# Side-chain swaps in a minibinder for a cutC homolog

The target was the copper homeostasis protein cutC homolog from Phaeosphaeria nodorum.

Target sequence: MPLEIACFTPSSAISAAQAGADRIELCANYAGGGVTPDIHSLLAIRKEVGRDVLINVMIRPRAGDFVYSTKEMEAMRHDIALFTPLASGFVFGILDANGRVDVARNSELVDIAAPLPWTGEEVDPEEVKRIKDALAKGVNHCDGDQEMAD

Starting binder: GIEIGIRRETNALSGRPREVIHITLPDDSPVTIEELRRAAARFEAARAAGIPVRAPTPSDPFLLRVSNDDQ

Predicted structure:
């Protein structure tokens, strides 16, 4: 069973990786429940640990709800692009005004993170299926990008 | 301190479920290799014995993980 550790500082993430964690979830703002970390945090970690250590970066522009403005969505798109050279993957979630999974917005971020494969939480399998169906209509983003840098 | 639970995730491409031991480290928590290994072993032993283990609460929002994680 894989071991994942959510870390809120570079030093914690380095310690967890050196202790043999299979995956790191890198966040900031523990008191706020986890938001997007500073890029310099991931830079510091990568200087101490190899590219073979899996680091998923939290993409969450603020604490609070998951109903984001157009400006906050643009920040999320920008942050995915910013972190891509150093991250193994990303963690995000977007709801609509009714508290349901915003399929269009989540699918857009999955497309920006392509060609990385994506995994949904089992907690809401119907919403995972809706996103999967939407991405299948958007055509084959995952097959064309096997030459990820090592 | 340290919070430990099990997350269930489904690979969107394969549809295969998997379980992950998820540990949350507060900002100021020191961590040692022995503490992490002991925590993981306790959770695997509890599962093998059929003892209910803590899962993330339903108040957690729906989250996607987009990563090269097919291991």
């Amino acid at each position: 069973m894989p071991l994942e550790i959510a870390c809120f500082t570079p030093s914690s993430a380095i310690s967890a990786a050196q202790a043999g964690a299979d995956r790191i979830e890198l966040c900031a703002n523990y008191a706020g429940g986890g938001v997007t970390p500073d890029i310099h945090s991931l830079l510091a970690i990568r200087k101490e640990v190899g590219r073979d250590v899996l680091i998923n970066v939290m993409i969450r522009p603020r604490a609070g709800d998951f109903v984001y403005s157009t400006k906050e969505m643009e920040a999320m798109r920008h942050d995915i692009a910013l972190f891509t050279p150093l991250a193994s993957g990303f963690v995000f979630g977007i709801l609509d005004a009714n508290g349901r999974v915003d399929v269009a917005r989540n699918s857009e971020l999955v497309d920006i993170a392509a060609p990385l494969p994506w995994t949904g939480e089992e907690v809401d399998p119907e919403e995972v299926k809706r996103i999967k169906d939407a991405l299948a209509k958007g055509v084959n983003h995952c097959d064309g990008d096997q030459e990820m840098a090592d | 301190g340290i919070e430990i639970g099990i997350r269930r995730e489904t690979n969107a491409l394969s549809g295969r479920p998997r379980e992950v031991i998820h540990i949350t480290l507060p900002d100021d928590s020191p961590v040692t290799i022995e503490e992490l290994r002991r925590a993981a072993a306790r959770f695997e032993a509890a599962r093998a014995a059929g003892i209910p283990v803590r899962a993330p609460t339903p108040s957690d929002p729906f989250l996607l993980r987009v990563s090269n994680d097919d291991q």

However plausible, all structures and binding effects described here were computed, not measured.

## E19R

The first candidate reversed the charge of binder E19, a strand residue lying against target M1. The calculation disfavored it. Arginine still reached M1, so the contacts did not explain the loss.

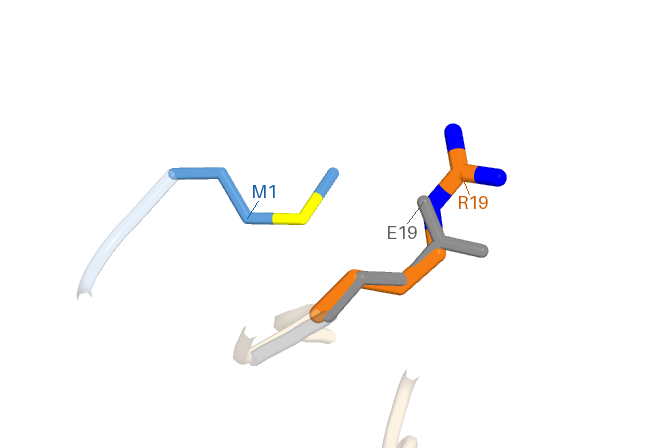
E19R beside target M1, with the old side chain gray, the new one orange and target residues blue. The close-ups each come from a single predicted structure, whose polar contacts are dashed; a bond that most other predictions lack is treated as absent in the text.

## H22N/L36Y

Binder H22 lay against target E4 and hydrogen-bonded to it, while helix residue L36 met target I5 and A19. The modelled interface deteriorated. Asparagine kept the hydrogen bond but lost the packing, and tyrosine added target A16. Losing the histidine ring or crowding the helix could each have been responsible.

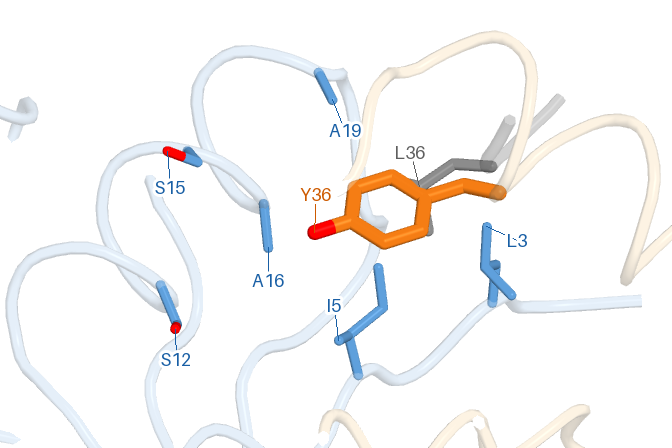
L36Y with target I5, A16 and A19.

## F62D/R65N

Binder F62 touched target V101, V128 and I131, and R65 formed salt bridges with target E25 and E121. The calculation was essentially indifferent, and the incumbent stayed. The binder repositioned, with both new residues only grazing target E122, which suggested that the original contacts were dispensable here.

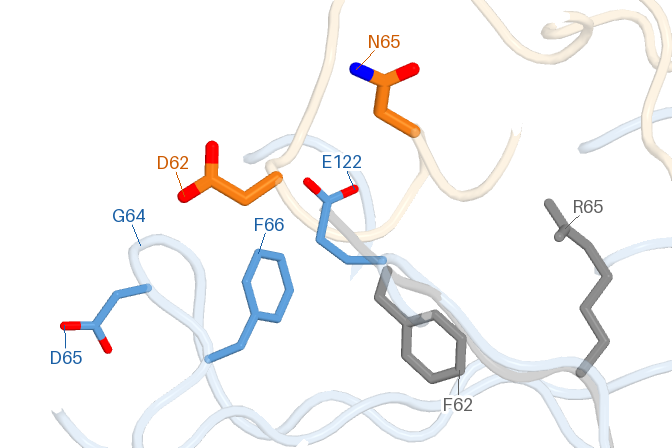
F62D/R65N near target F66 and E122, with the old binder overlaid on the new pose.

## A12L/I21L

Binder loop residue A12 contacted target W118 and K132. I21 touched target M1 and L3, pairing its backbone with target P2 and E4. The computed outcome was about even, so neither swap was kept. In an altered pose, L12 met target V110 and I131, while L21 preserved isoleucine's contacts, as an equally sized side chain might.

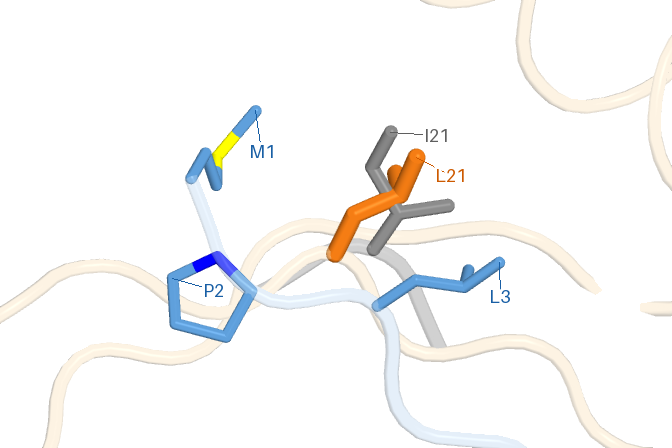
I21L against target M1, P2 and L3.

## T24I/A40V

Binder strand residue T24 rested on target F8, whereas helix residue A40 had no lasting partner. The modelled interface improved, and this candidate became the incumbent. I24 only brushed target A6, F8 and Y30, but V40 reached target L3. Extra nonpolar burial was a plausible reason, though neither swap was tested alone.

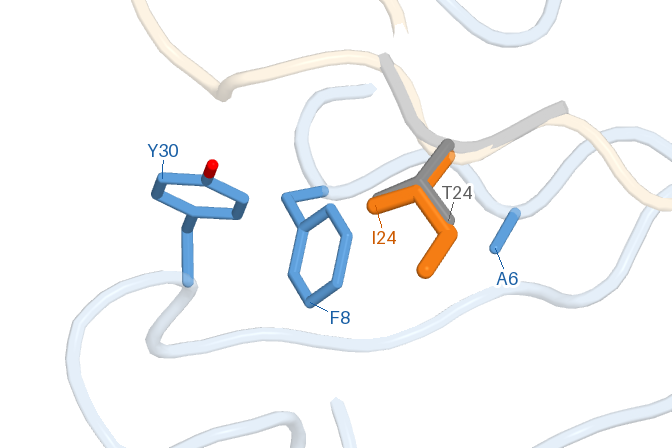
T24I near target A6, F8 and Y30.

## I24L

Binder I24, in light contact with target A6, F8 and Y30, became its isomer leucine. This was computed to be unfavorable, although leucine sat more firmly against F8 and Y30. Threonine and isoleucine both branch at the beta carbon, which suits strands, so backbone preference may have outweighed contact.

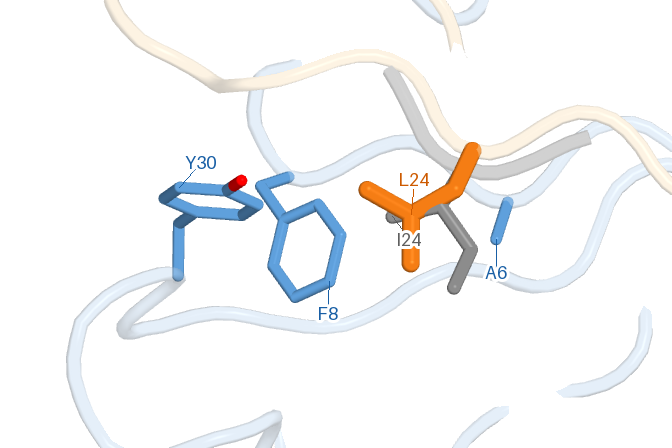
I24L near target A6, F8 and Y30.

## I21V/P26K

Binder I21 covered target M1 and L3, and loop residue P26 leaned on target Y30. The pair was disfavored by the calculation. Both replacements kept those partners, but binder I6 lost target M1 and binder D27 lost Y30. A smaller side chain or a looser loop may have weakened the neighboring packing.

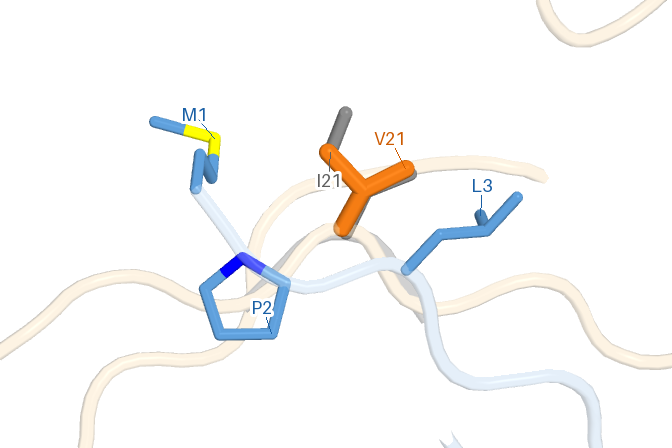
I21V against target M1, P2 and L3.

## S67D

Binder loop residue S67 made a backbone hydrogen bond to target P117. The swap was computed to be favorable and was carried forward. Aspartate formed a salt bridge with target R23 and a hydrogen bond with target N56, and this charge complementarity probably drove the gain. The binder also resettled, its R7 taking over from R65 the salt bridges to target E4 and E25.

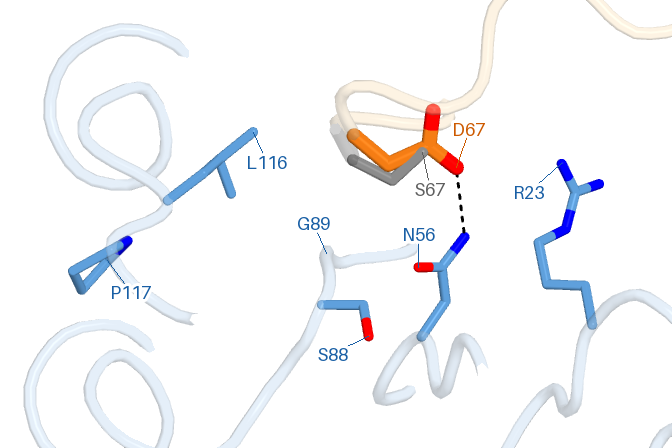
S67D with target R23, N56 and P117.

## A12L/I21F

In the incumbent, binder A12 touched target V110, and I21 lay on target M1 and L3. The modelled interface deteriorated sharply. L12 merely skimmed V110 and target I131, F21 retained the old contacts, and binder I33 lost target S15. The added bulk may have been hard to accommodate.

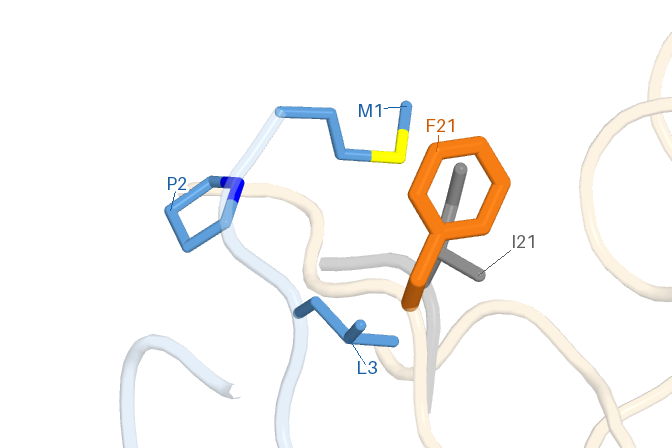
I21F near target M1, P2 and L3, with the old binder overlaid on the new pose.

## I21F

This candidate changed only binder I21, the neighbor of target M1 and L3. It was strongly disfavored by the calculation. Phenylalanine kept the local contacts, but the binder moved, its I24 leaving target Y30 and its F62 leaving target G93 and L95. The ring apparently disturbed distant parts of this interface.

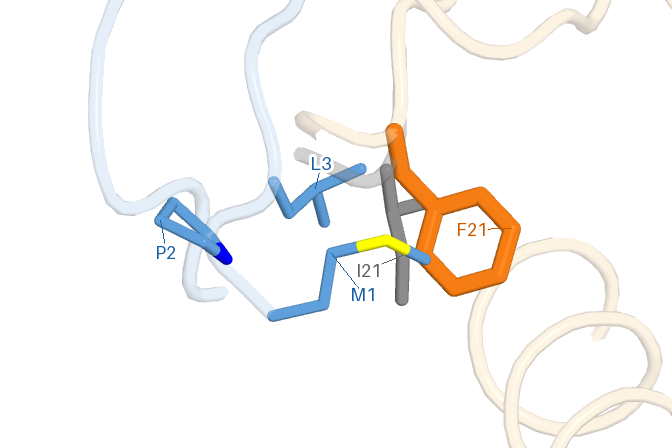
I21F alone near target M1, P2 and L3, with the old binder overlaid on the new pose.

## I21F/L64F

The swap at binder I21, beside target M1 and L3, was joined by one at L64, which touched target N106 and paired its backbone with target F92. The result was computed to be highly unfavorable. F21 held its contacts, but in the displaced binder F64 lost the backbone bond and scarcely reached F92. Since I21F had been costly alone, the share due to L64F was unclear.

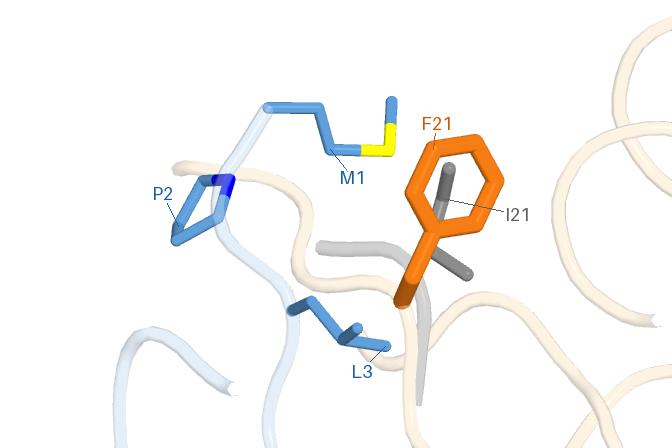
I21F from this pair near target M1, P2 and L3, with the old binder overlaid on the new pose.

## E19K/V66A

Binder E19 touched target M1. V66 nestled against target F92 and A113, with a backbone bond to target F90. The modelled interface deteriorated greatly. K19 stayed on M1, but A66 lost regular contact, and binder L64 lost its bond to F92 as the pose changed. Alanine was probably too small to anchor this strand, though the charge reversal may also have contributed.

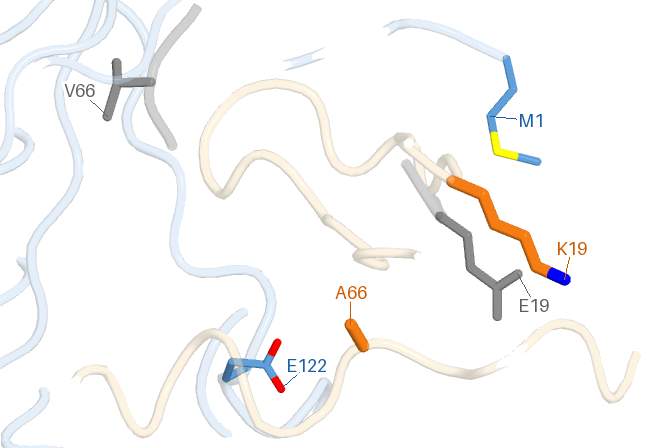
E19K/V66A with target M1 and E122, the old binder overlaid on the new pose.

## I21L/V40T

Binder I21 and V40 both touched target L3, with I21 also covering target M1. The calculation heavily disfavored the pair. The binder shifted, L21 kept its partners, and T40 lost L3. Because I21L had been tolerated in an earlier pair, suspicion fell on threonine's hydroxyl at a nonpolar site.

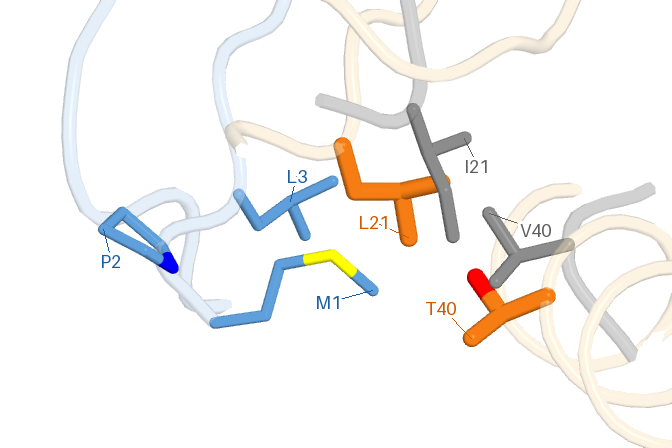
I21L/V40T with target M1, P2 and L3.

## V20T/V66F

Binder V20 rested on target P2, and V66 on target F92 and A113. This candidate was computed to be very unfavorable. T20 kept P2 and added target E4, but in a rearranged complex F66 of the binder lost the bond to target F90 and only grazed target T119 and G120. Together with V66A, this hinted at a site sized for valine.

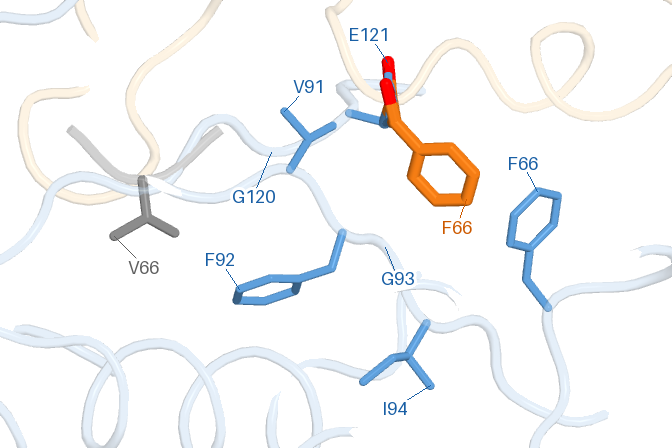
V66F near target F92, G120 and E121, with the old binder overlaid on the new pose.

## I21F/P58V

Binder I21 lay on target M1 and L3, while loop residue P58 had no persistent target contact. The calculation strongly favored this candidate, which became the incumbent. F21 kept the same partners, and V58 still had none. Elsewhere, binder L25 and D28 gained target S12 and D28 hydrogen-bonded to target S11, while binder I33 lost target Q18 and A19.

The contacts did not explain why I21F, so costly alone, worked here. Removing proline may have let the binder adjust around the ring, but P58V was never tested separately.

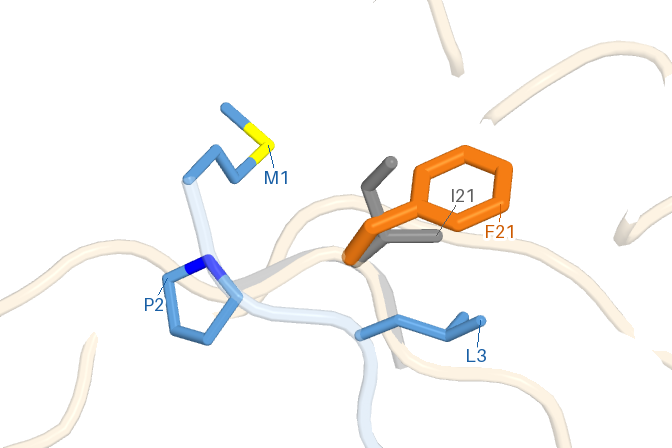
I21F from the pair with P58V, against target M1, P2 and L3.

## I6V/F43L

Binder strand residue I6 touched target M1, and helix residue F43 touched target L3. The modelled interface deteriorated markedly. V6 retained M1, but L43 no longer held L3, suggesting that the aromatic ring's reach mattered.

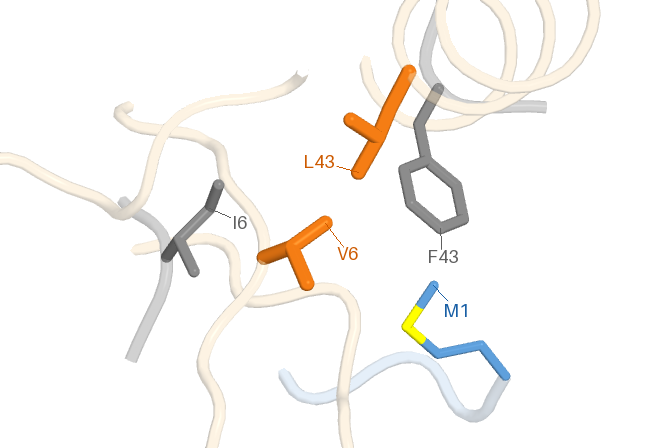
I6V/F43L with target M1, the old binder overlaid on the new pose.

## E3D/E19L

Binder E3 hydrogen-bonded to target Y30, and E19 now only brushed target M1 and P2. The swaps were strongly disfavored by the calculation. L19 settled on M1, but D3 lost Y30, perhaps because aspartate is one carbon shorter. The binder's contacts with target S11 and S12 also disappeared.

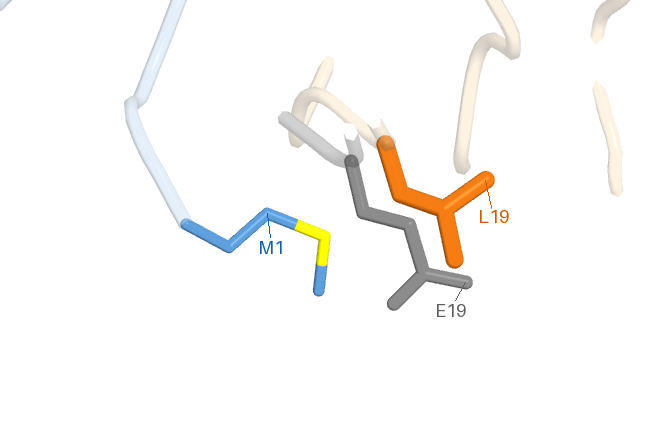
E19L beside target M1.

## E19Q/L25F

Binder E19 skimmed target M1 and P2, while L25 fitted against target I5 and S12. The pair was computed to be highly unfavorable. Q19 made similar light contact. F25 kept its backbone bond to target A6 but lost the side-chain packing, and binder D28 left target S11 and S12. The ring probably fitted poorly where leucine had sat.

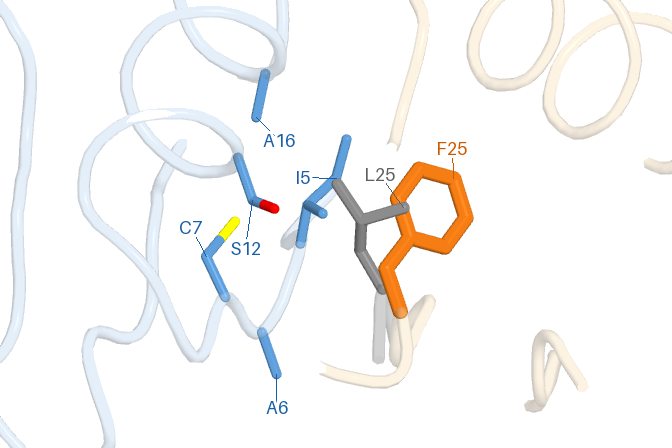
L25F near target I5, A6 and S12.

## E19V/F43M

Binder E19 lay lightly on target M1 and P2, and F43 met target L3. The modelled interface deteriorated substantially. V19 made firmer contact with M1, but M43 lost L3, as leucine had. This again pointed to the ring, although both candidates had carried a second swap.

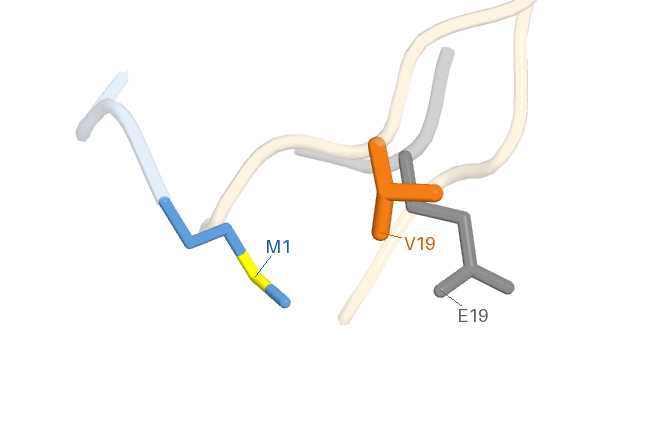
E19V beside target M1.

## The final design

The best design came from the I21F/P58V candidate and also carried T24I, A40V and S67D. The calculation favored it strongly over the start and modelled its interface with confidence.

Final binder: GIEIGIRRETNALSGRPREVFHIILPDDSPVTIEELRRAVARFEAARAAGIPVRAPTVSDPFLLRVDNDDQ

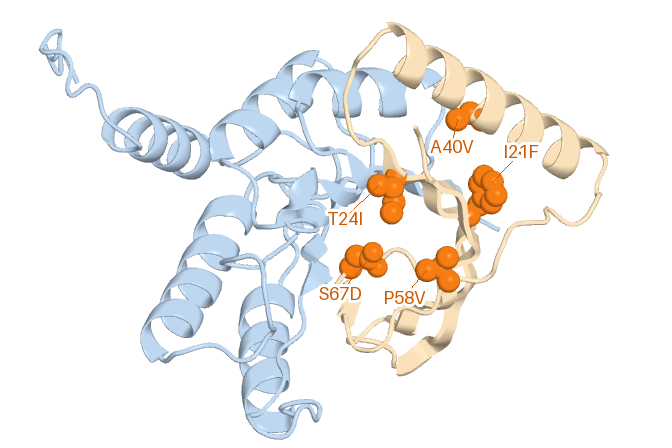
The final complex, with the target pale blue, the binder pale orange and side chains changed from the start as orange spheres.

## What this target wants

The predictions favor a binder that pairs backbones with two stretches of the target: binder positions 21, 23 and 25 with target P2, E4 and A6, and binder 64 and 66 with target F92 and F90.

Around target M1, L3 and I5, they favor nonpolar side chains, with binder I23, L25, V40 and F43 in the best design. Phenylalanine at binder 21 was favored only alongside V58. Isoleucine was preferred to leucine at 24, near target F8 and Y30, and valine appeared to suit 66, against target F92 and A113. Among polar contacts, aspartate at 67, facing target R23 and N56, had the clearest support.

The predictions argue against replacing binder E19, since every candidate that did so lost ground. Less certainly, because the swaps came in pairs, they discourage a polar residue at 40, a ring at 25, removing the ring at 43, shortening E3 and resizing V66.